# Nanobody mutations at a site on orotidine 5'-phosphate decarboxylase

The target was orotidine 5'-phosphate decarboxylase from *Nitrosococcus oceani*: MEKSRIIIALDYPNEEQALSLVRQLDPAQCRLKVGKELFTRAGPSLVKRLAAQGFPIFLDLKFHDIPHTVARACLAAADLGVWMLNIHALGGLSMMKAAQEALANHPSHPQLIAVTVLTSMDQAALSQIGLAGTPEDNVLQLALLTQEAGLDGIVCSGQEAPALRQTLGKEFLLVTPGIRPAGAAPKDQQRVLTPREALAKGANYLVIGRPITAAPDPMMALRAIEAEISNV

The starting binder was a nanobody (VHH): EVQLVESGGGLVQPGGSLTLSCAASGFTFIEYRMAWYRQAPGKKRELVAGIKNARNKSYMDSVKGRFTISRDNAKNSVYLQMNSLRAEDTAVYYCAARGRMYGDETYWGQGTLVTVSS

This is the structural model for those sequences.
Amino acid sequence: MEKSRIIIALDYPNEEQALSLVRQLDPAQCRLKVGKELFTRAGPSLVKRLAAQGFPIFLDLKFHDIPHTVARACLAAADLGVWMLNIHALGGLSMMKAAQEALANHPSHPQLIAVTVLTSMDQAALSQIGLAGTPEDNVLQLALLTQEAGLDGIVCSGQEAPALRQTLGKEFLLVTPGIRPAGAAPKDQQRVLTPREALAKGANYLVIGRPITAAPDPMMALRAIEAEISNV
Amino acid sequence: EVQLVESGGGLVQPGGSLTLSCAASGFTFIEYRMAWYRQAPGKKRELVAGIKNARNKSYMDSVKGRFTISRDNAKNSVYLQMNSLRAEDTAVYYCAARGRMYGDETYWGQGTLVTVSS
């Protein structure tokens, strides 16, 4: 029995608001993402609680530090019972390998993925920190380095997914945020993909926030998305 | 329901080769680290080899260079190619899946016997 490919973003400022949504969700039918703000406010106890309820947890903290520190942070995250965690590919091959090797011996074996170039960084921003080439060039270079390190995959946009899939192969995981269901009005993003489009472009998992979390019936919204993607 | 079904065990002469296979079902295969363990009579079960992906493999020291683990995610299968077999490789070999999907950490197959003898 395979679990949903949908990761619901718990973009809430505190534990109480997150749990109000989570009580409406079925752990057999979705996965959850806990990011920096919620984790900073609610801490490891929330993550343990959600994992104990059967939810696969993507702990989205993007660890970035010297190799030893990231390896130990990844082990600490694995001890919380998370399904997936991420680190920055910009930390380099040595940092990513240290993390991968530490987790190889952990009983749970969470998925380890990397973030490449943050969506906020355009070419000027990259140049300011000394990176040559376009954002697209840097994304591909960092993704290849992530694969070389033995990680499971990367976070990428739906627009980046076709080129990455072609280069990295069919088995490398692509986790794609910023997805909105068909018919949802665009907010501040110009090129927002539907769930079906993102999967067709090569994504494996989709991160979806407000279209589910702000819906009057979150499980109905989730099931509608599952129906949209059932043939992909 | 999780199932791991091993095959390919048998009797082989020292220096010979065998390929073990394990077919998996009931879980999202790509999310799991697959492994082969072995247990000789009167001994503890020991990890022989593990694989998450082609660039994330591990082997016990005594089999390095002789055994190769691989996986085929399209077929939900993991393999152990065993070359240059020795008498001390005689054991029941178990396929295992380790990961975190529904809070479960390890699943085991029933095992396949490998006997290395003249």

All structures and effects on binding were computed, not measured. Residues are numbered sequentially along each chain, without an antibody numbering scheme.

The site consisted of target loops and the helices and strands beside them. The nanobody's CDR1 reached target Trp83, Gln111 and Tyr205, while CDR2 lay against target Gln100 and the acidic stretch from Glu148 to Asp152. CDR3 met the target loops around Gly81 and His109, and framework Asn73 hydrogen-bonded to target Glu171. Each step mutated the best design so far, called the working design, and was compared with it.

## CDR2 and the CDR3 arginines

In step 1, N56L/R100Y greatly underperformed the starting design in silico. Binder Asn56 had hydrogen-bonded to target Gln100, and binder Arg100 had rested on target Gly81 and Val82. Leucine cannot form that bond, and tyrosine replaces a flexible cation with a rigid ring. The variant had no reliable pose, and either mutation could have been responsible.

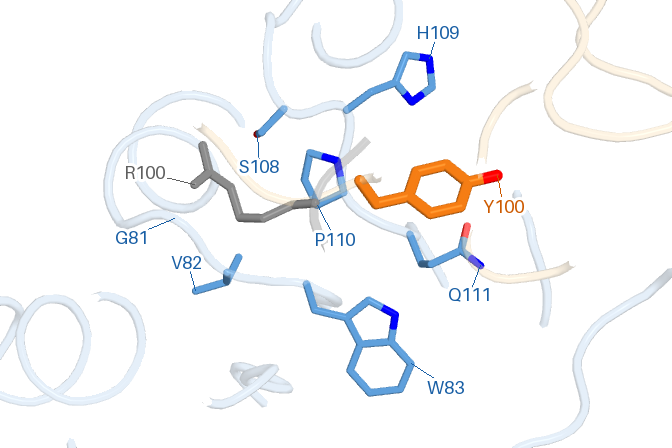
R100Y near target Gly81, Val82, Trp83 and His109, with the old side chain gray, the new one orange and target residues blue. Here and below, any dashes link polar atoms that lie close in one sampled model; some don't hold up in repeat predictions, and the text doesn't count them.

Step 2, R55D/N56R, also underperformed by a wide margin. Binder Arg55 had lain against target Gln147 and Glu148, so aspartate may have brought like charges together, while arginine at 56 removed the small amide that bonded to target Gln100. The complex could not be modelled with confidence.

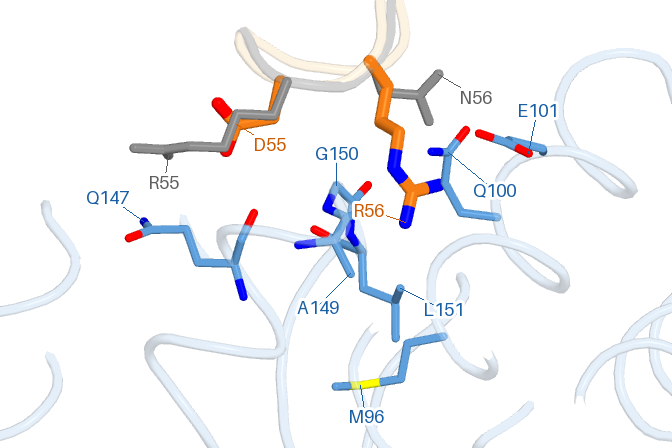
R55D/N56R laid onto the earlier pose, near target Gln100, Gln147 and Gly150.

S58N/R98Q outperformed the starting design in silico in step 3 and became the working design. Binder Ser58 had lacked a steady contact, whereas Asn58 packed against target Ala104. Binder Gln98 kept the arginine's contact with target His109 but not Pro107. The pose shifted: binder Arg33 gained a hydrogen bond to target His109, and binder Glu31 lost its salt bridge to target Arg31. Neither mutation could be credited alone.

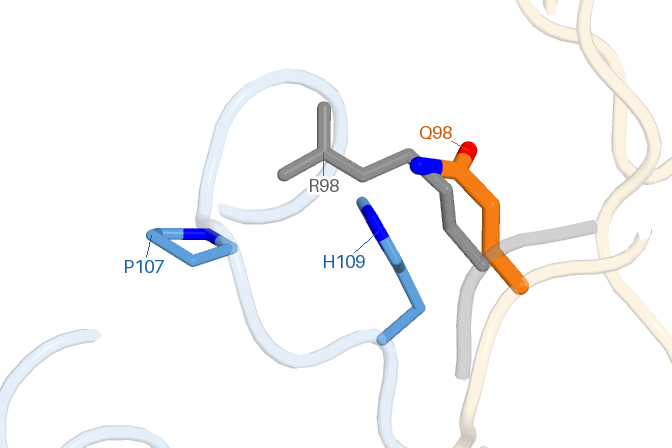
R98Q beside target Pro107 and His109.

## The target loops around His109 and Gly81

In step 4, R33T/G99N markedly underperformed the working design. Binder Arg33 had packed against and hydrogen-bonded to target His109, which binder Gly99 only grazed. No dependable pose emerged; threonine may have been too short, or the loop may have needed glycine's flexibility.

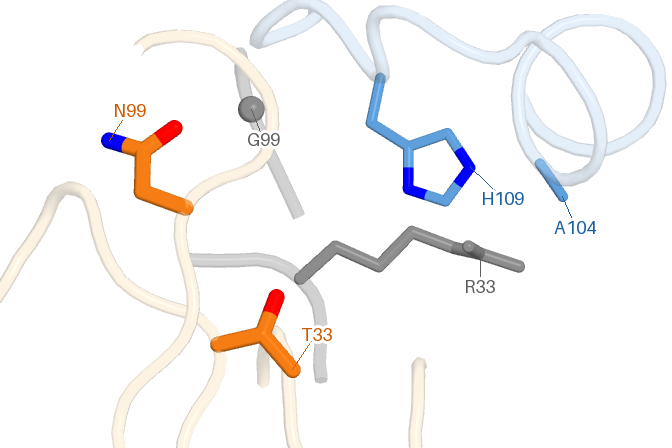
R33T/G99N near target Ala104 and His109.

Y102F, in step 5, roughly matched the working design and was not kept. Binder Tyr102 had contacted target Ala51, Ala52 and Gly81, with a backbone hydrogen bond to Gly81. Phenylalanine retained only the Gly81 packing. Contacts were also exchanged elsewhere, and gains such as a backbone bond between binder Met101 and target Ser108 may have offset the losses.

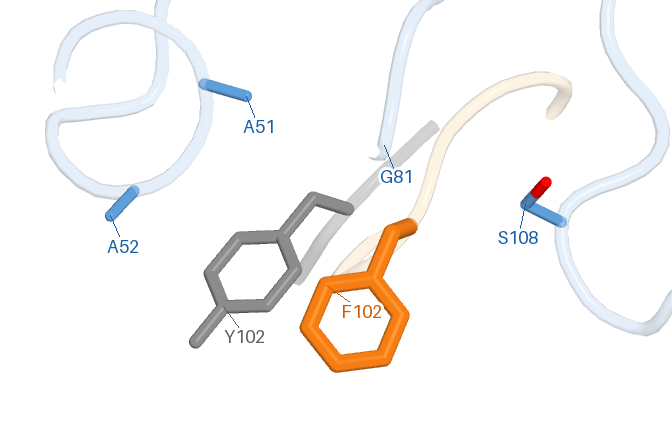
Y102F beside target Ala51, Ala52, Gly81 and Ser108.

## The target's acidic stretch

Step 6, R55D/N56Y, strongly underperformed in silico. Binder Arg55 had touched target Glu148, and binder Asn56 had bonded to the backbone of target Gly150. Repulsion at 55 and crowding at 56 were both plausible, but the variant could not be placed reliably.

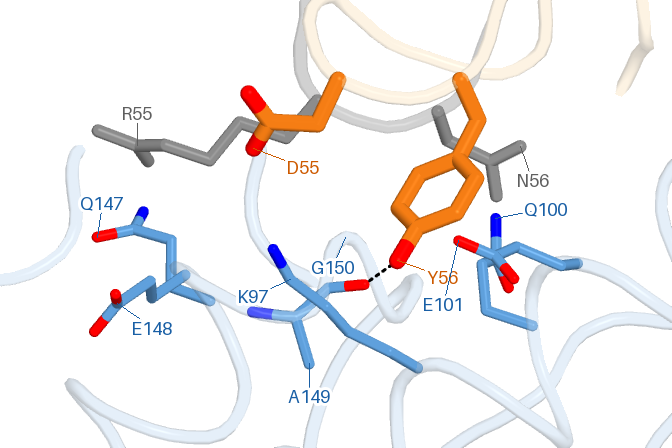
R55D/N56Y near target Gln100, Glu148 and Gly150.

With F27N/K52N, step 7 underperformed severely. Binder Lys52 had formed a salt bridge with target Asp152 and a hydrogen bond to the backbone of target Pro110; asparagine lacks both its charge and its reach. Binder Phe27 had no persistent target contact, although it may have supported the CDR1 fold. The resulting pose was uncertain.

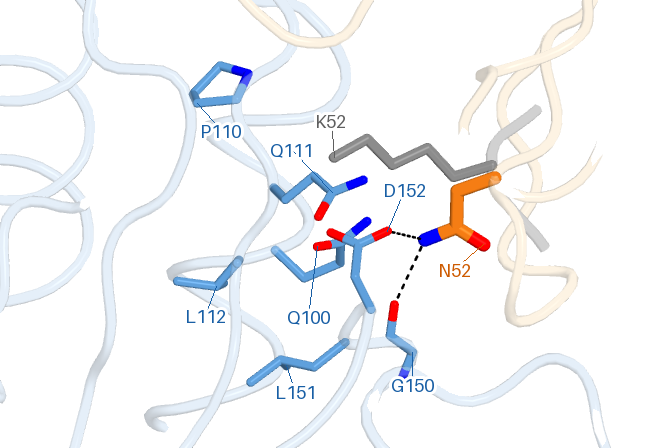
K52N near target Pro110, Gln111 and Asp152.

R33W/R55L underperformed by a large margin in step 8. Binder Trp33 still lay on target His109 but lacked the arginine's hydrogen bond, and binder Leu55 kept contact with target Glu148 while adding Gly150. These modest changes did not readily explain so large a decline, though removing two positive charges may have contributed.

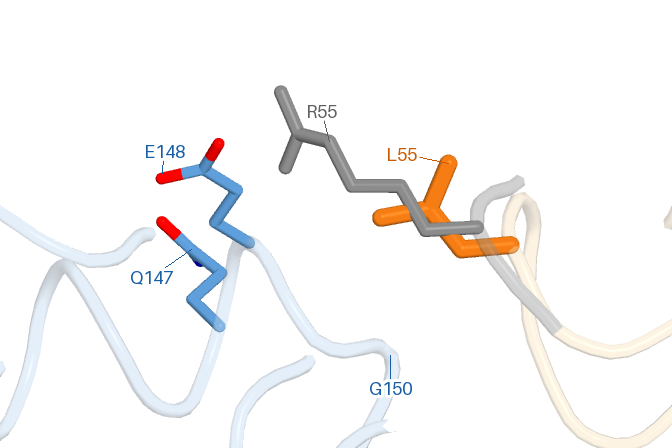
R55L beside target Gln147, Glu148 and Gly150.

## The target's N-terminus and Gly150 loop

In step 9, D104E outperformed the working design in silico and was carried forward. Binder Asp104 had made no steady contact, whereas Glu104 formed a salt bridge with target Lys3, probably because the extra methylene extended the carboxylate's reach. Elsewhere, binder Asn53 and Met101 gained hydrogen bonds to the target backbone, while binder Lys52 lost its salt bridge.

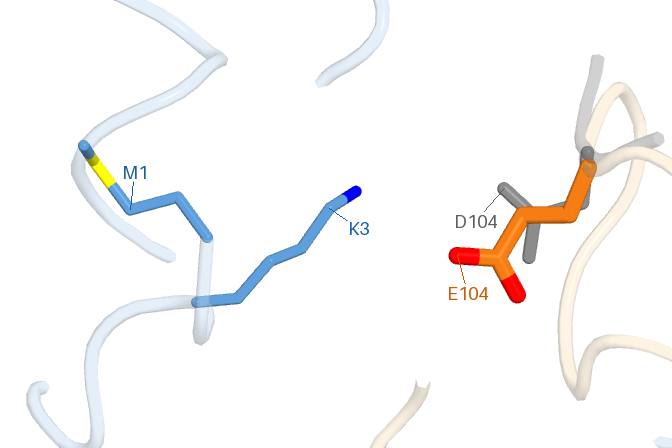
D104E near target Met1 and Lys3.

Step 10, R55T/N56L, greatly underperformed this new working design. Binder Arg55 had rested on target Gln147 and Glu148, and binder Asn56 had hydrogen-bonded to both target Gln100 and the Gly150 backbone. Losing the charge and the amide may explain why no credible pose was found.

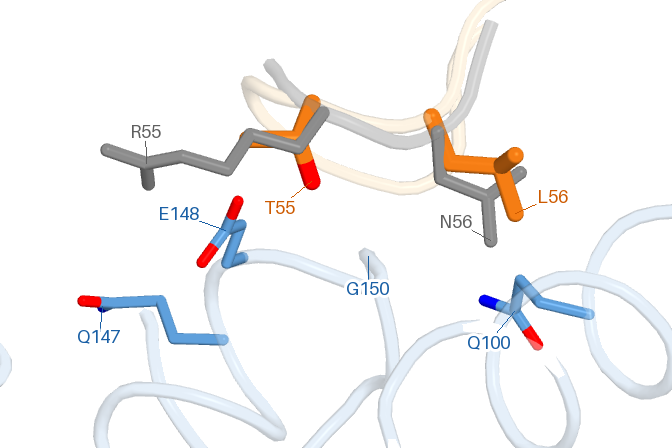
R55T/N56L near target Gln100, Gln147, Glu148 and Gly150.

N56H alone, in step 11, also underperformed heavily and left the pose unresolved. Histidine can form hydrogen bonds, so polarity was apparently not enough. The size and geometry of asparagine probably suited the space between target Gln100 and Gly150.

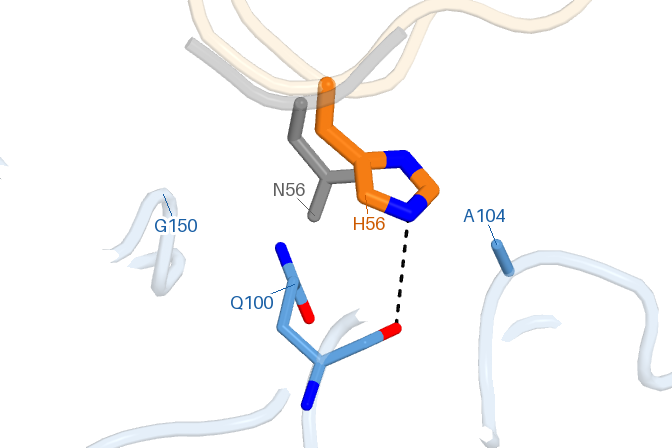
N56H near target Gln100, Ala104 and Gly150.

## Binder Glu31 and Asn53

In step 12, E31T/G99D substantially underperformed in silico. Binder Glu31 had only brushed target Arg31, Gln111 and Tyr205, as binder Gly99 had target Ser108 and His109. Neither replacement held a contact, and the pose shifted, with binder Asn56 losing its bond to target Gln100. The faint original contacts explained little; as in step 4, replacing glycine may have altered the shape of CDR3.

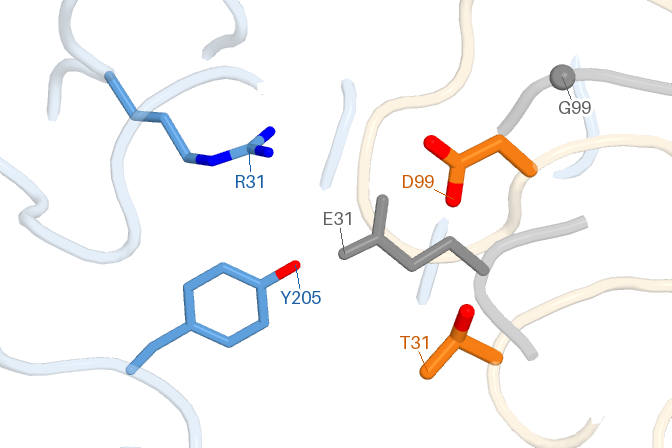
E31T/G99D with target Arg31 and Tyr205.

N53D sharply underperformed in step 13. Binder Asn53 had hydrogen-bonded to the backbone of target Gly150 and Leu151. Aspartate has nearly the same shape, but its side chain cannot donate a hydrogen bond and would bring negative charge near target Asp152 and Glu171. Either effect could account for the lack of a reliable pose.

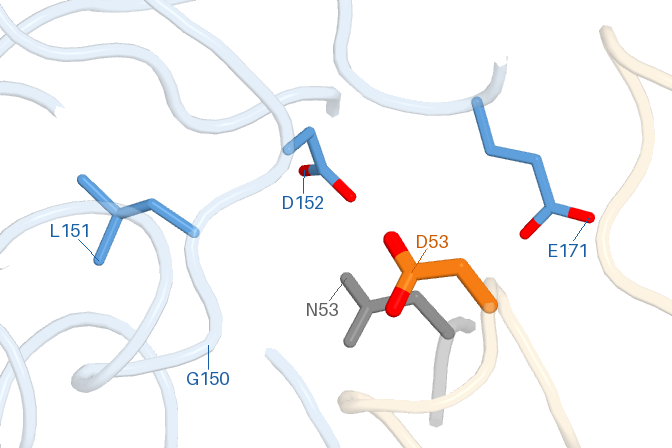
N53D among target Gly150, Leu151, Asp152 and Glu171.

Step 14, N53R/E104L, underperformed by a wide margin as well. In a shifted pose, binder Arg53 bonded to the backbone of target Glu171 instead of Gly150 and Leu151. Binder Leu104 lay against target Pro107 and Ser108, without the salt bridge to target Lys3. The new contacts apparently did not compensate for the old.

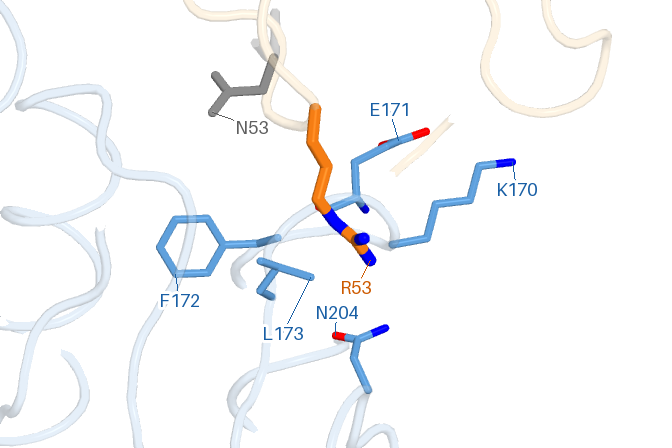
N53R near target Glu171 and Leu173, with the old binder laid onto the new pose.

## CDR3 and the target's Pro107 loop

I30A/Q98R greatly outperformed the working design in silico in step 15 and was retained. Binder Ala30 gave up the isoleucine's contact with target Glu171, while the restored Arg98 packed against target His109 and hydrogen-bonded to the Pro107 backbone. Binder Glu31 and Lys52 also gained bonds to target Gln111. Arginine's reach may have helped, as may the smaller residue at 30. The two were not tested separately, and step 3 had improved while removing Arg98.

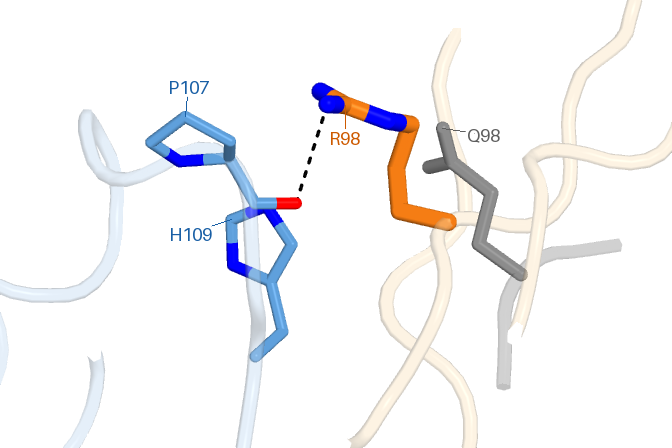
Q98R beside target Pro107 and His109.

In step 16, R98K/M101G strongly underperformed. Lysine kept the charge but lacked the guanidinium group that probably served target Pro107 and His109. Glycine removed the side chain with which binder Met101 had covered target Pro56 and Trp83, and may have loosened the loop. No trustworthy pose remained.

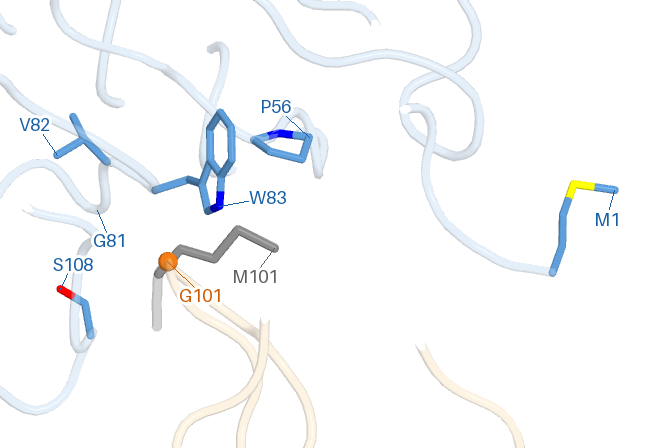
M101G near target Pro56, Trp83 and Ser108.

## The whole interface

The best design came from step 15 and carried I30A/S58N/D104E: EVQLVESGGGLVQPGGSLTLSCAASGFTFAEYRMAWYRQAPGKKRELVAGIKNARNKNYMDSVKGRFTISRDNAKNSVYLQMNSLRAEDTAVYYCAARGRMYGEETYWGQGTLVTVSS

It far outperformed the starting design in silico, with a confidently predicted interface. None of the three mutated residues held a steady target contact in that model, not even Glu104, so their benefit may have been partly indirect.

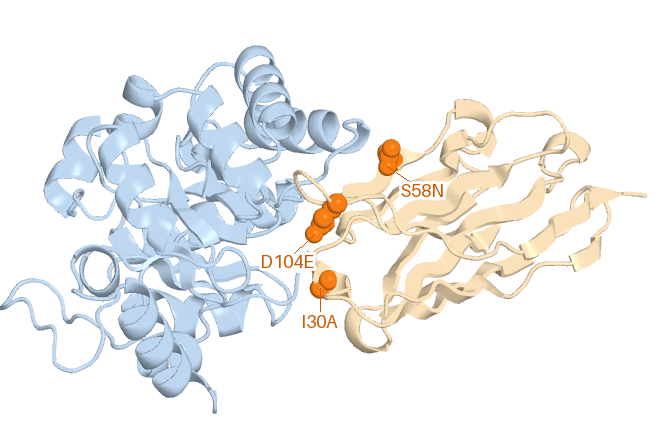
The final complex, with the target pale blue, the binder pale orange and the I30A/S58N/D104E side chains as orange spheres.

The predictions favored a polar, positively charged CDR2 against the target's acidic stretch. The clearest evidence, from single mutations, supported asparagine at binder positions 53 and 56, both bonding to the backbone of target Gly150 and the latter also to Gln100. Binder Lys52 at target Asp152, Arg55 at target Glu148 and Arg33 at target His109 also appeared favored, although they were changed only in paired mutations.

In CDR3, the best model placed Arg98 and Gly99 along the target's His109 loop, hydrophobic Met101 on target Pro56 and Trp83, and an aromatic ring at 102 beside target Gly81. Glutamate was preferred to aspartate at binder position 104. Binder Glu31 added hydrogen bonds to target Trp83 and Tyr205, as did binder Asn73 to target Glu171. The predictions disfavored variants that put acidic residues at 53 or 55, replaced Asn56 with a bulkier or nonpolar residue, removed the CDR2 positive charges or gave position 99 a side chain.